# Fitting a nanobody to an acidic patch on TuaG

How can a protein grip a surface crowded with glutamates? Their carboxylates are costly to pull out of water without charged or hydrogen-bonding partners, yet their carbon stems can rest against nonpolar groups. This is the problem posed by our site on TuaG, a putative teichuronic acid biosynthesis glycosyltransferase. All structures and binding effects here are computed predictions, not measurements.

Target: MVINVQNEKRTPLISIITPAYNSESFIEETMKSVLAQTYRHWEMIIVDDCSKDETVELVQTYMEQDERIKLIKLTENSGPAITRNTAINNAKGRFLAFLDSDDQWLPNKLEKQLQFMVDQQIAFSFSAYHVINEAGENTGTTIGVPDQVTYEELLKNNVIGCLTVMLDKEAIGDIEMVNIRTRQDYVLWLDLTKRGFTAYGLKEPLAKYRVVEQSISSNKIKMAKQNWYVYRKIEKIGLAKSIWYFIHYVYFKLKKYQA

Starting nanobody: QWQLVESGGGLVQAGGSLRLSCTASGFTISDKRMGWYRQTAGNEREWVAFILADDTTKYADSVKGRFTISRDNAKNTVYLQMNSLKPEDTAVYYCATYPKRGGRYVKYWGQGTPVTVSS

In silico complex, binder last:
């Protein structure tokens, strides 16, 4: 117990929250990016949402080589919110980090971002990231971030990539994602900033976000409808303000698409 | 053009052995995960084994201890050594890989080689 307390203060445990569903194509690269981290004191909690491919077998192969990789198998397909909440509820680390089963981190991500949070006493941080294609190749696109974002700013434009987020659970306390099909991460970011935990951006790219091309254009209208649902039904914002934030949402989406 | 060609199937009595081969052309296998699957009539394809780029292997419980996957990078060929064969091992055996190409990610299959194990 005493040794564990000293390790937590000098090298705190980071719990990596990784939902997985039919990820056989990508999850090996994802796990390798975590194994390559220069910061060594982590646990990777992979929660499998009833995959039908070889996702589980691939994870099990890596677990045999490194005990820091952990797997929880859900008994029924439950969606990304329940899958992430299961990982969060089993996390033992002071810090939480989020990494989807098709994304990757740069080798210094945990070390640099943890240092940023500790040095500046930050509870909620995110970073810039690179965009990679389905094959894992750099597209040349890098998504930049502001120095900080508040609740009001986040309602207008979600600048926070889930794969880049780190949270100090000691400062924030218990967290839970709302069980919705999309935007469950955005709703959590809104809740944290509303509670006074400003999100601070690290401008250095620390992660790689994978884009799967076939779903992009048909999802824009669906995502806009879900964003409106967040304003009206989850955040319970009045109609006039919801229209104001939605206009800004559309403006920023059009501006980002043009870039 | 990518191609996987399986061979080595046939008829064998229970308790016997077969060695399947899968030769790749149009790409190299040395840095790829390679796998074997099998399919019986009226059923979905069943995973049998894979070999990772670092030669780490994993097997389905139904074949563990009886089957061995291996590769020869110089011949660009993956093997499945099947020992102590049982009638329930009767299936068409497919070699597979996971191509990195634009558009949709699709598991790439060979044509298959039939294996019949008689009692």
């Amino acid at each position: 117990m005493v040794i564990n307390v000293q390790n937590e203060k000098r090298t705190p445990l980071i719990s990596i929250i990784t939902p997985a569903y039919n990820s056989e194509s990508f999850i090996e690269e994802t796990m390798k990016s975590v194994l390559a981290q220069t910061y060594r004191h982590w646990e990777m909690i992979i929660v499998d949402d009833c995959s039908k491919d070889e996702t589980v077998e691939l994870v099990q192969t890596y677990m045999e080589q490194d005990e820091r990789i952990k797997l929880i198998k859900l008994t029924e397909n439950s969606g990304p919110a329940i899958t992430r909440n299961t990982a969060i509820n089993n996390a033992k680390g002071r810090f939480l980090a989020f990494l989807d089963s098709d994304d990757q981190w740069l080798p210094n991500k945990l070390e640099k971002q943890l240092q940023f949070m500790v040095d500046q006493q930050i509870a909620f941080s995110f970073s810039a990231y690179h965009v990679i294609n389905e094959a894992g190749e750099n597209t040349g696109t890098t998504i930049g971030v502001p120095d900080q974002v508040t609740y009001e700013e986040l309602l207008k434009n979600n600048v926070i990539g889930c794969l880049t987020v780190m949270l100090d659970k000691e400062a924030i306390g218990d967290i839970e994602m709302v069980n919705i099909r999309t935007r469950q991460d955005y709703v959590l970011w809104l809740d944290l900033t509303k509670r006074g935990f400003t999100a601070y951006g690290l401008k250095e790219p620390l992660a790689k976000y994978r884009v799967v091309e076939q779903s992009i254009s048909s999802n824009k209208i669906k995502m806009a409808k879900q964003n409106w649902y967040v304003y009206r039904k989850i955040e319970k914002i009045g109609l006039a303000k919801s229209i104001w934030y939605f206009i800004h949402y559309v403006y920023f989406k059009l501006k980002k698409y043009q870039a | 053009q990518w191609q996987l060609v399986e061979s080595g199937g046939g008829l064998v009595q229970a308790g016997g052995s077969l060695r399947l081969s899968c030769t790749a052309s149009g790409f190299t296998i040395s840095d790829k995960r390679m796998g074997w699957y099998r399919q019986t009539a009226g059923n979905e394809r069943e995973w049998v084994a894979f070999i990772l780029a670092d030669d780490t292997t994993k097997y389905a419980d139904s074949v563990k201890g009886r089957f061995t996957i291996s590769r020869d990078n110089a011949k660009n060929t993956v093997y499945l050594q099947m020992n102590s064969l049982k009638p329930e091992d009767t299936a068409v055996y497919y070699c597979a890989t996971y191509p990195k190409r634009g558009g949709r990610y699709v598991k790439y299959w060979g044509q298959g080689t039939p294996v019949t194990v008689s009692s």

Numbering runs sequentially along each chain and follows no antibody scheme. The starting design serves as the first running best.

## 1. K58N and Y105L

The binder's Lys58, in CDR2, lies against target Glu57 and Thr61 and forms a salt bridge with Glu64. Tyr105, in CDR3, rests on target Ser25 and Glu134.

Swapped into the running best, K58N and Y105L greatly boost predicted binding, and both are kept. Asn58 hydrogen-bonds to target Thr61. Leu105 nestles against target Phe26, Glu134 and Ala135, with a backbone hydrogen bond to Glu134. Binder Phe50, Tyr98 and Lys100 also gain contacts. The smaller side chains may let the surfaces settle together, though neither swap can be credited alone.

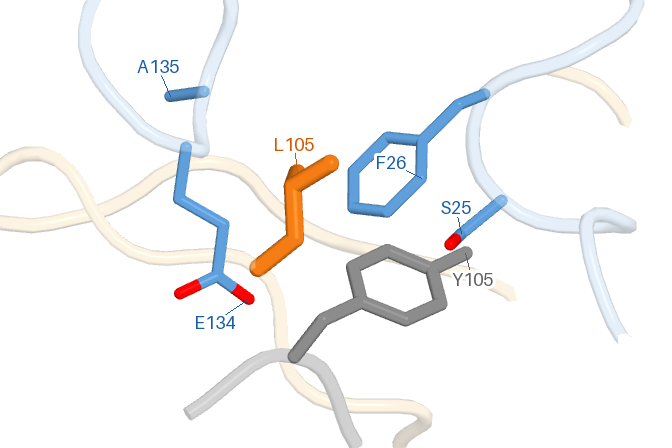
Y105L, with the old side chain in gray, the new one in orange, and target Ser25, Phe26, Glu134 and Ala135 in blue. Dashes in these pictures mark polar contacts in a single prediction; the text counts only contacts that most of the models share.

## 2. L52Y

Leu52, in CDR2, touches target Glu28 and Tyr62.

With L52Y on the binder, predicted binding is far down against the running best, so leucine stays. No reliable bound structure emerges, leaving no new contacts to read. Tyrosine's long, rigid ring may not fit where leucine does.

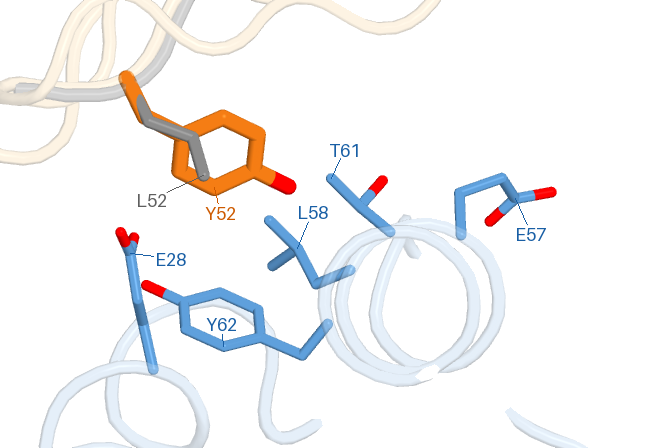
L52Y laid onto the earlier design's pose, near target Glu28, Leu58, Thr61 and Tyr62.

## 3. R104I and L105V

In CDR3, Arg104 makes a salt bridge with target Glu134, while Leu105 contacts target Phe26, Glu134 and Ala135.

Introduced into the running best, R104I and L105V produce a large loss in predicted binding and are dropped. The binder's placement is uncertain. The lost charge, valine's shorter reach, or the stiffness of adjacent beta-branched residues could each be responsible.

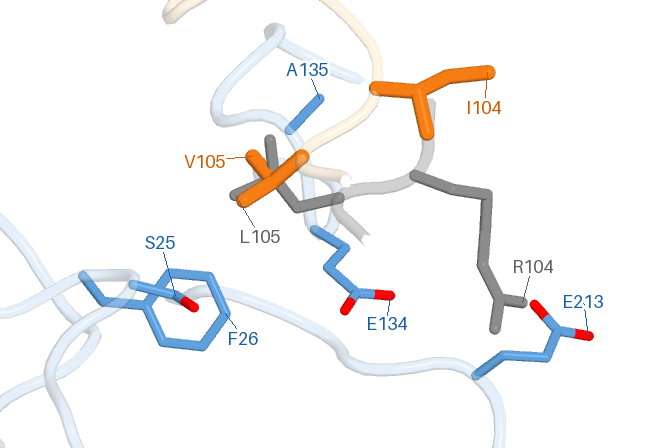
R104I and L105V, with target Ser25, Phe26, Glu134 and Ala135.

## 4. Y98E

Tyr98, in CDR3, lies across target Glu24 and Ser25 and hydrogen-bonds to Glu24.

Y98E, when compared with the running best, produces much looser modelled binding, and tyrosine remains. The complex cannot be modelled with confidence. The likely trouble is that the swap removes a broad ring and its hydroxyl donor while setting a negative charge beside the target's own.

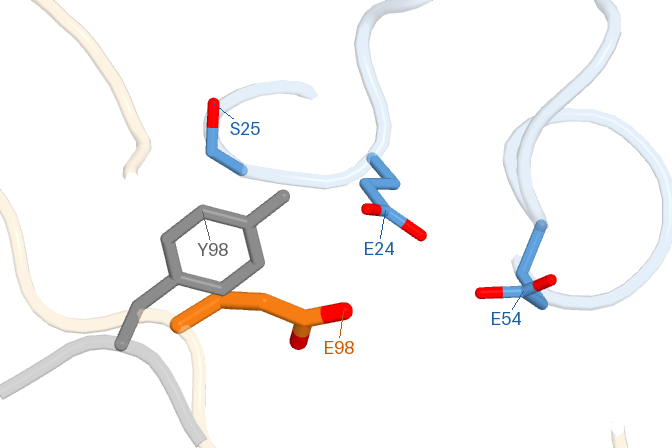
Y98E superimposed on the earlier design's pose, beside target Glu24, Ser25 and Glu54.

## 5. F50I and N58T

Both swaps fall in CDR2. Phe50 covers Glu57, Leu58 and Thr61 on a target helix, and Asn58 hydrogen-bonds to that same threonine.

When you put F50I and N58T into the binder, predicted affinity falls steeply, so neither is kept. No dependable pose results. Isoleucine may cover the helix less well than a flat ring, but threonine's share of the loss cannot be separated out.

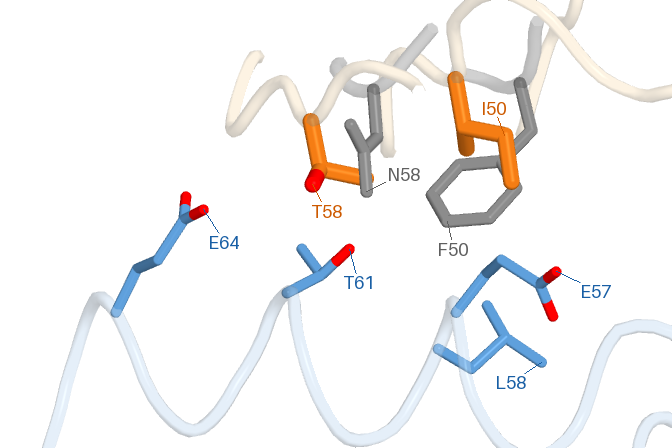
F50I and N58T, with target Glu57, Leu58, Thr61 and Glu64.

## 6. T56S and R101S

Thr56, in CDR2, hydrogen-bonds to target Gln65. Arg101, in CDR3, has no lasting contact with the target.

There is reason to expect that T56S and R101S make binding stronger, and this candidate becomes the running best. Ser56 keeps the hydroxyl and the bond to Gln65, while Ser101 still has no regular partner. Binder Leu105 trades its contact with target Ala135 for one with Ser25. These small shifts do not explain the gain or reveal which swap supplies it.

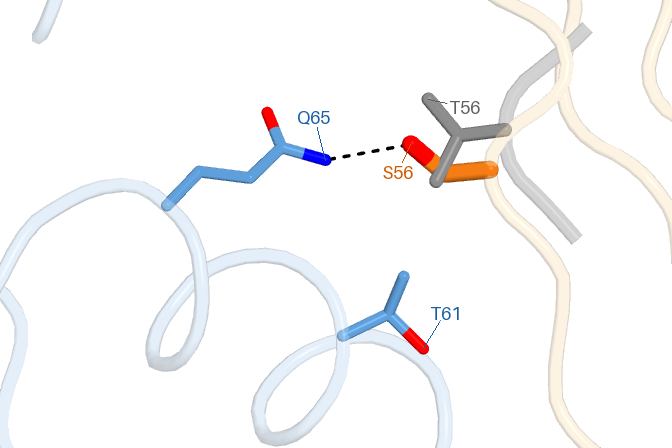
T56S, with target Thr61 and Gln65.

## 7. Y98L and K107R

In CDR3, Tyr98 hydrogen-bonds to target Glu24 and leans on it and Ser25. Binder Lys107 forms salt bridges with target Glu24 and Glu54.

Swapped into the running best, Y98L and K107R severely impair predicted binding and are discarded. The new contacts cannot be trusted. Arginine preserves the charge, so suspicion falls on losing the tyrosine, in line with candidate 4. Arginine's bulkier tip could also contribute.

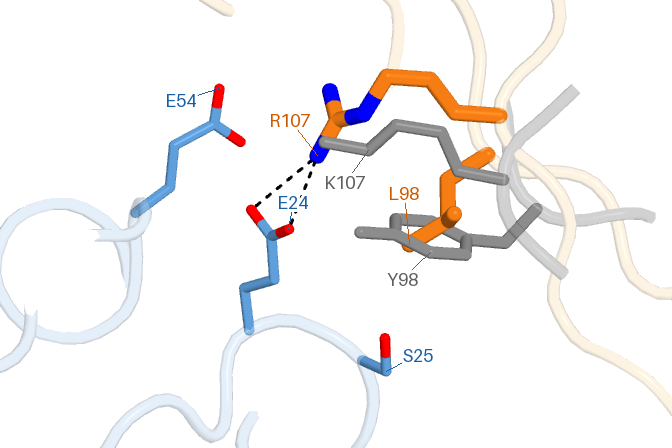
Y98L and K107R, with target Glu24, Ser25 and Glu54.

## 8. D54P and L105R

The binder's Asp54, in CDR2, only grazes target Gln65. Its Leu105 sits against target Ser25, Phe26 and Glu134, with a backbone hydrogen bond to Glu134.

With D54P and L105R on the binder, predicted binding is down, and the running best stands. Pro54 makes no persistent contact, and Arg105 retains only target Phe26. Binder Leu52 gains target Leu58, but binder Lys100 and Gly103 both lose hold of target Ala135. Arginine may unseat CDR3 despite its attractive charge, although proline's constraint on the backbone could matter too.

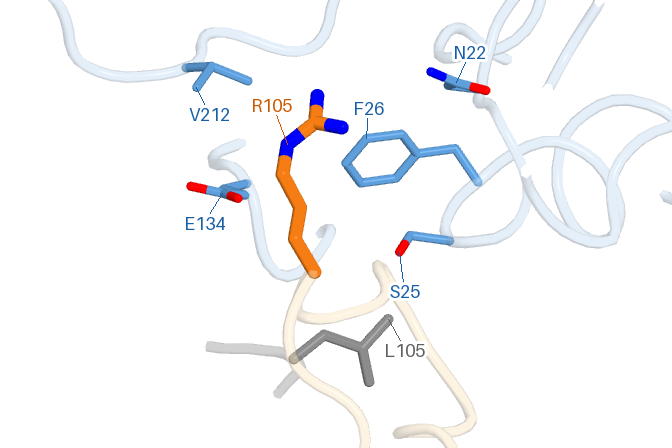
L105R, with the old binder laid onto the new pose near target Ser25, Phe26 and Glu134.

## 9. G103T

Gly103, in CDR3, hydrogen-bonds backbone to backbone with target Glu134 and Ala135.

Introduced into the running best, G103T produces a large loss in computed binding, so glycine stays. No convincing bound arrangement appears. Lacking a side chain, glycine allows close approaches and backbone angles that threonine resists, and this pairing of loops probably needs one or both.

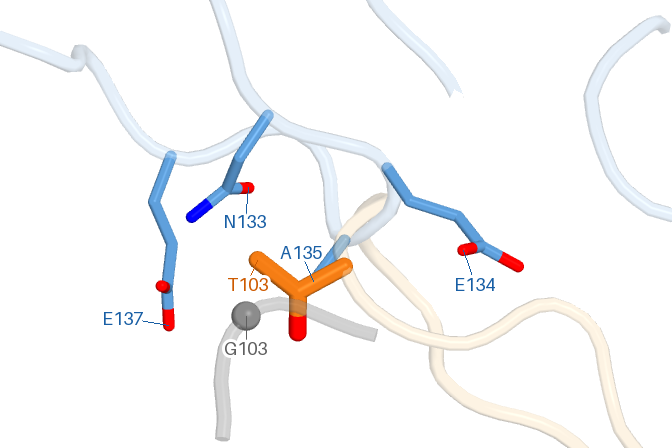
G103T placed on the earlier design's pose, with target Asn133, Glu134, Ala135 and Glu137.

## 10. L52D and G103H

This candidate alters binder Leu52, seen earlier against target Glu28 and Tyr62, and binder Gly103, which pairs with the target backbone at Glu134 and Ala135.

L52D and G103H, when compared with the running best, produce far looser predicted binding, and neither carries forward. The pose is unresolved. Aspartate may repel Glu28, and histidine may obstruct the backbone pairing. Since other swaps at each position are damaging alone, either might suffice.

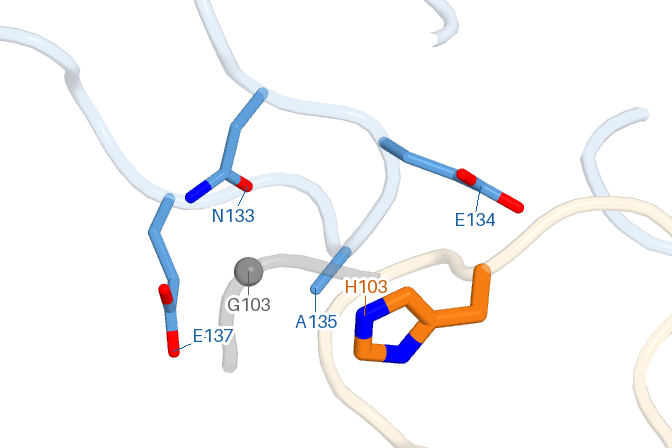
G103H overlaid on the earlier design's pose, with target Asn133, Glu134, Ala135 and Glu137.

## 11. F50Y and D54Q

In CDR2, Phe50 presses against target Glu57, Leu58 and Thr61, while Asp54 brushes target Gln65.

When you put F50Y and D54Q into the binder, predicted affinity falls sharply, and both are set aside. The geometry is too uncertain to interpret. One possibility is that tyrosine's hydroxyl finds neither room nor a partner against the helix, but an effect of glutamine cannot be excluded.

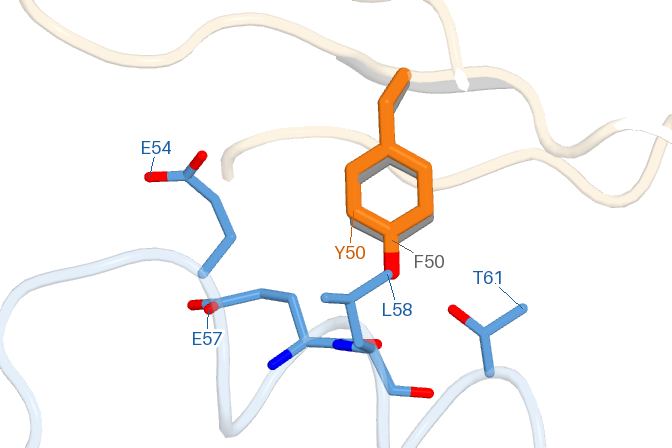
F50Y laid onto the earlier design's pose, with target Glu54, Glu57, Leu58 and Thr61.

## 12. N58F

In the running best, Asn58 hydrogen-bonds to target Thr61 and to the backbone of target Glu57.

There is reason to expect that N58F makes binding much weaker, so asparagine is retained. The binder finds no well-defined position. Phenylalanine both removes the hydrogen-bonding amide and adds a bulky ring, and this candidate alone cannot tell us which matters.

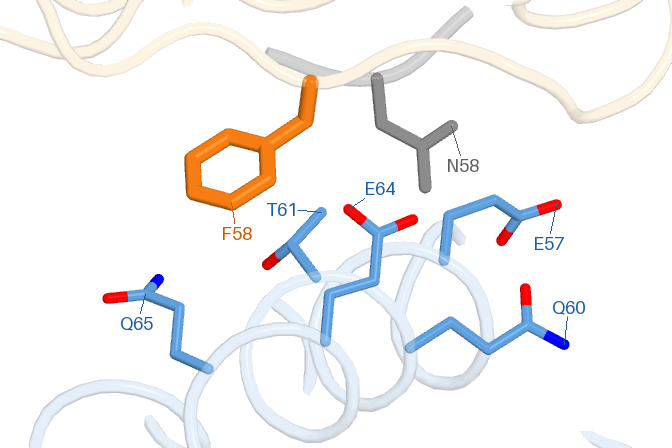
N58F, with target Glu57, Gln60, Thr61, Glu64 and Gln65.

## 13. P99L

Pro99, in CDR3, makes no sustained contact with the target.

Swapped into the running best, P99L boosts predicted binding and is kept. Leu99 makes no sustained contact either, while binder Leu105 regains target Ala135 and gives up Ser25. Removing proline's ring may let CDR3 sit more comfortably, but the contacts do not establish a cause.

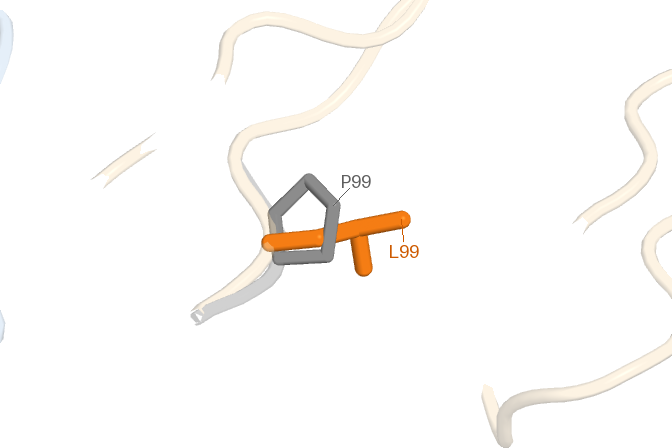
P99L, with no target residue close enough to be drawn.

## 14. N58A

Binder Asn58 still hydrogen-bonds to target Thr61 and the Glu57 backbone.

With N58A on the binder, predicted binding is roughly flat, and the running best is unchanged. Ala58 just skims Thr61. This suggests that asparagine's hydrogen bonds bring little net benefit, perhaps because they merely replace bonds to water. Bulk therefore becomes the likelier problem with N58F.

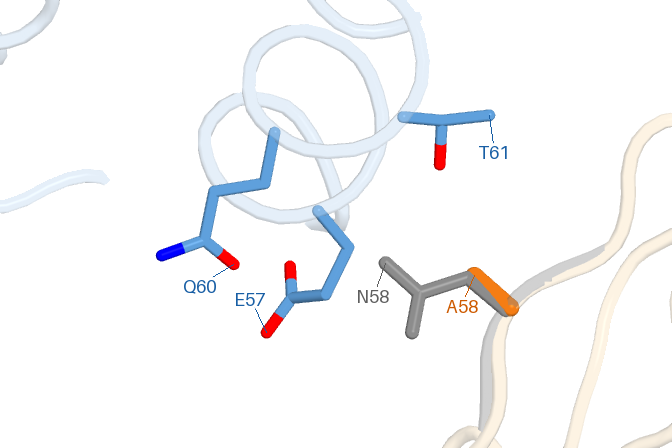
N58A, with target Glu57, Gln60 and Thr61.

## What this target wants

The overall best is candidate 13, which carries T56S, K58N, P99L, R101S and Y105L. It is predicted to bind far better than the start, with a confidently modelled interface.

Its sequence: QWQLVESGGGLVQAGGSLRLSCTASGFTISDKRMGWYRQTAGNEREWVAFILADDSTNYADSVKGRFTISRDNAKNTVYLQMNSLKPEDTAVYYCATYLKSGGRLVKYWGQGTPVTVSS

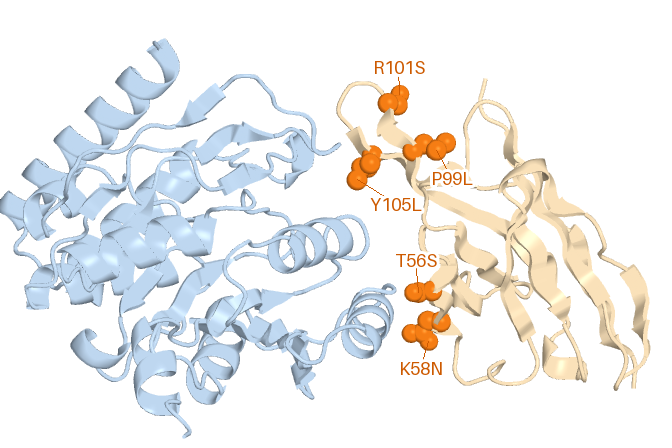
The whole final complex, with the target pale blue, the binder pale orange, and side chains that differ from the start as orange spheres.

The predictions favor well-placed partners for the glutamates. Binder Arg33 pairs with target Glu28, and binder Lys107 with target Glu24 and Glu54. The binder's Tyr98 offers a ring and hydrogen bonding to target Glu24 and Ser25, as framework Tyr37 does to target Glu54.

Along the target helix, they favor nonpolar cover from binder Trp47, Phe50 and Leu52, with a hydroxyl at position 56 and a compact asparagine or alanine at 58. Against the target loop at Glu134 and Ala135, they favor binder Gly103 for backbone pairing, supported by Lys100, Arg104 and Leu105, with leucine preferred over proline at 99.

The clearest things to avoid in the binder are tyrosine at 52, phenylalanine at 58, an acid at 98 and added bulk at 103. Replacing Phe50, Arg104, Leu105 or Lys107 also looks risky, though that evidence comes only from paired swaps. Even on this acidic surface, the predictions favor a close fit over simply adding positive charge.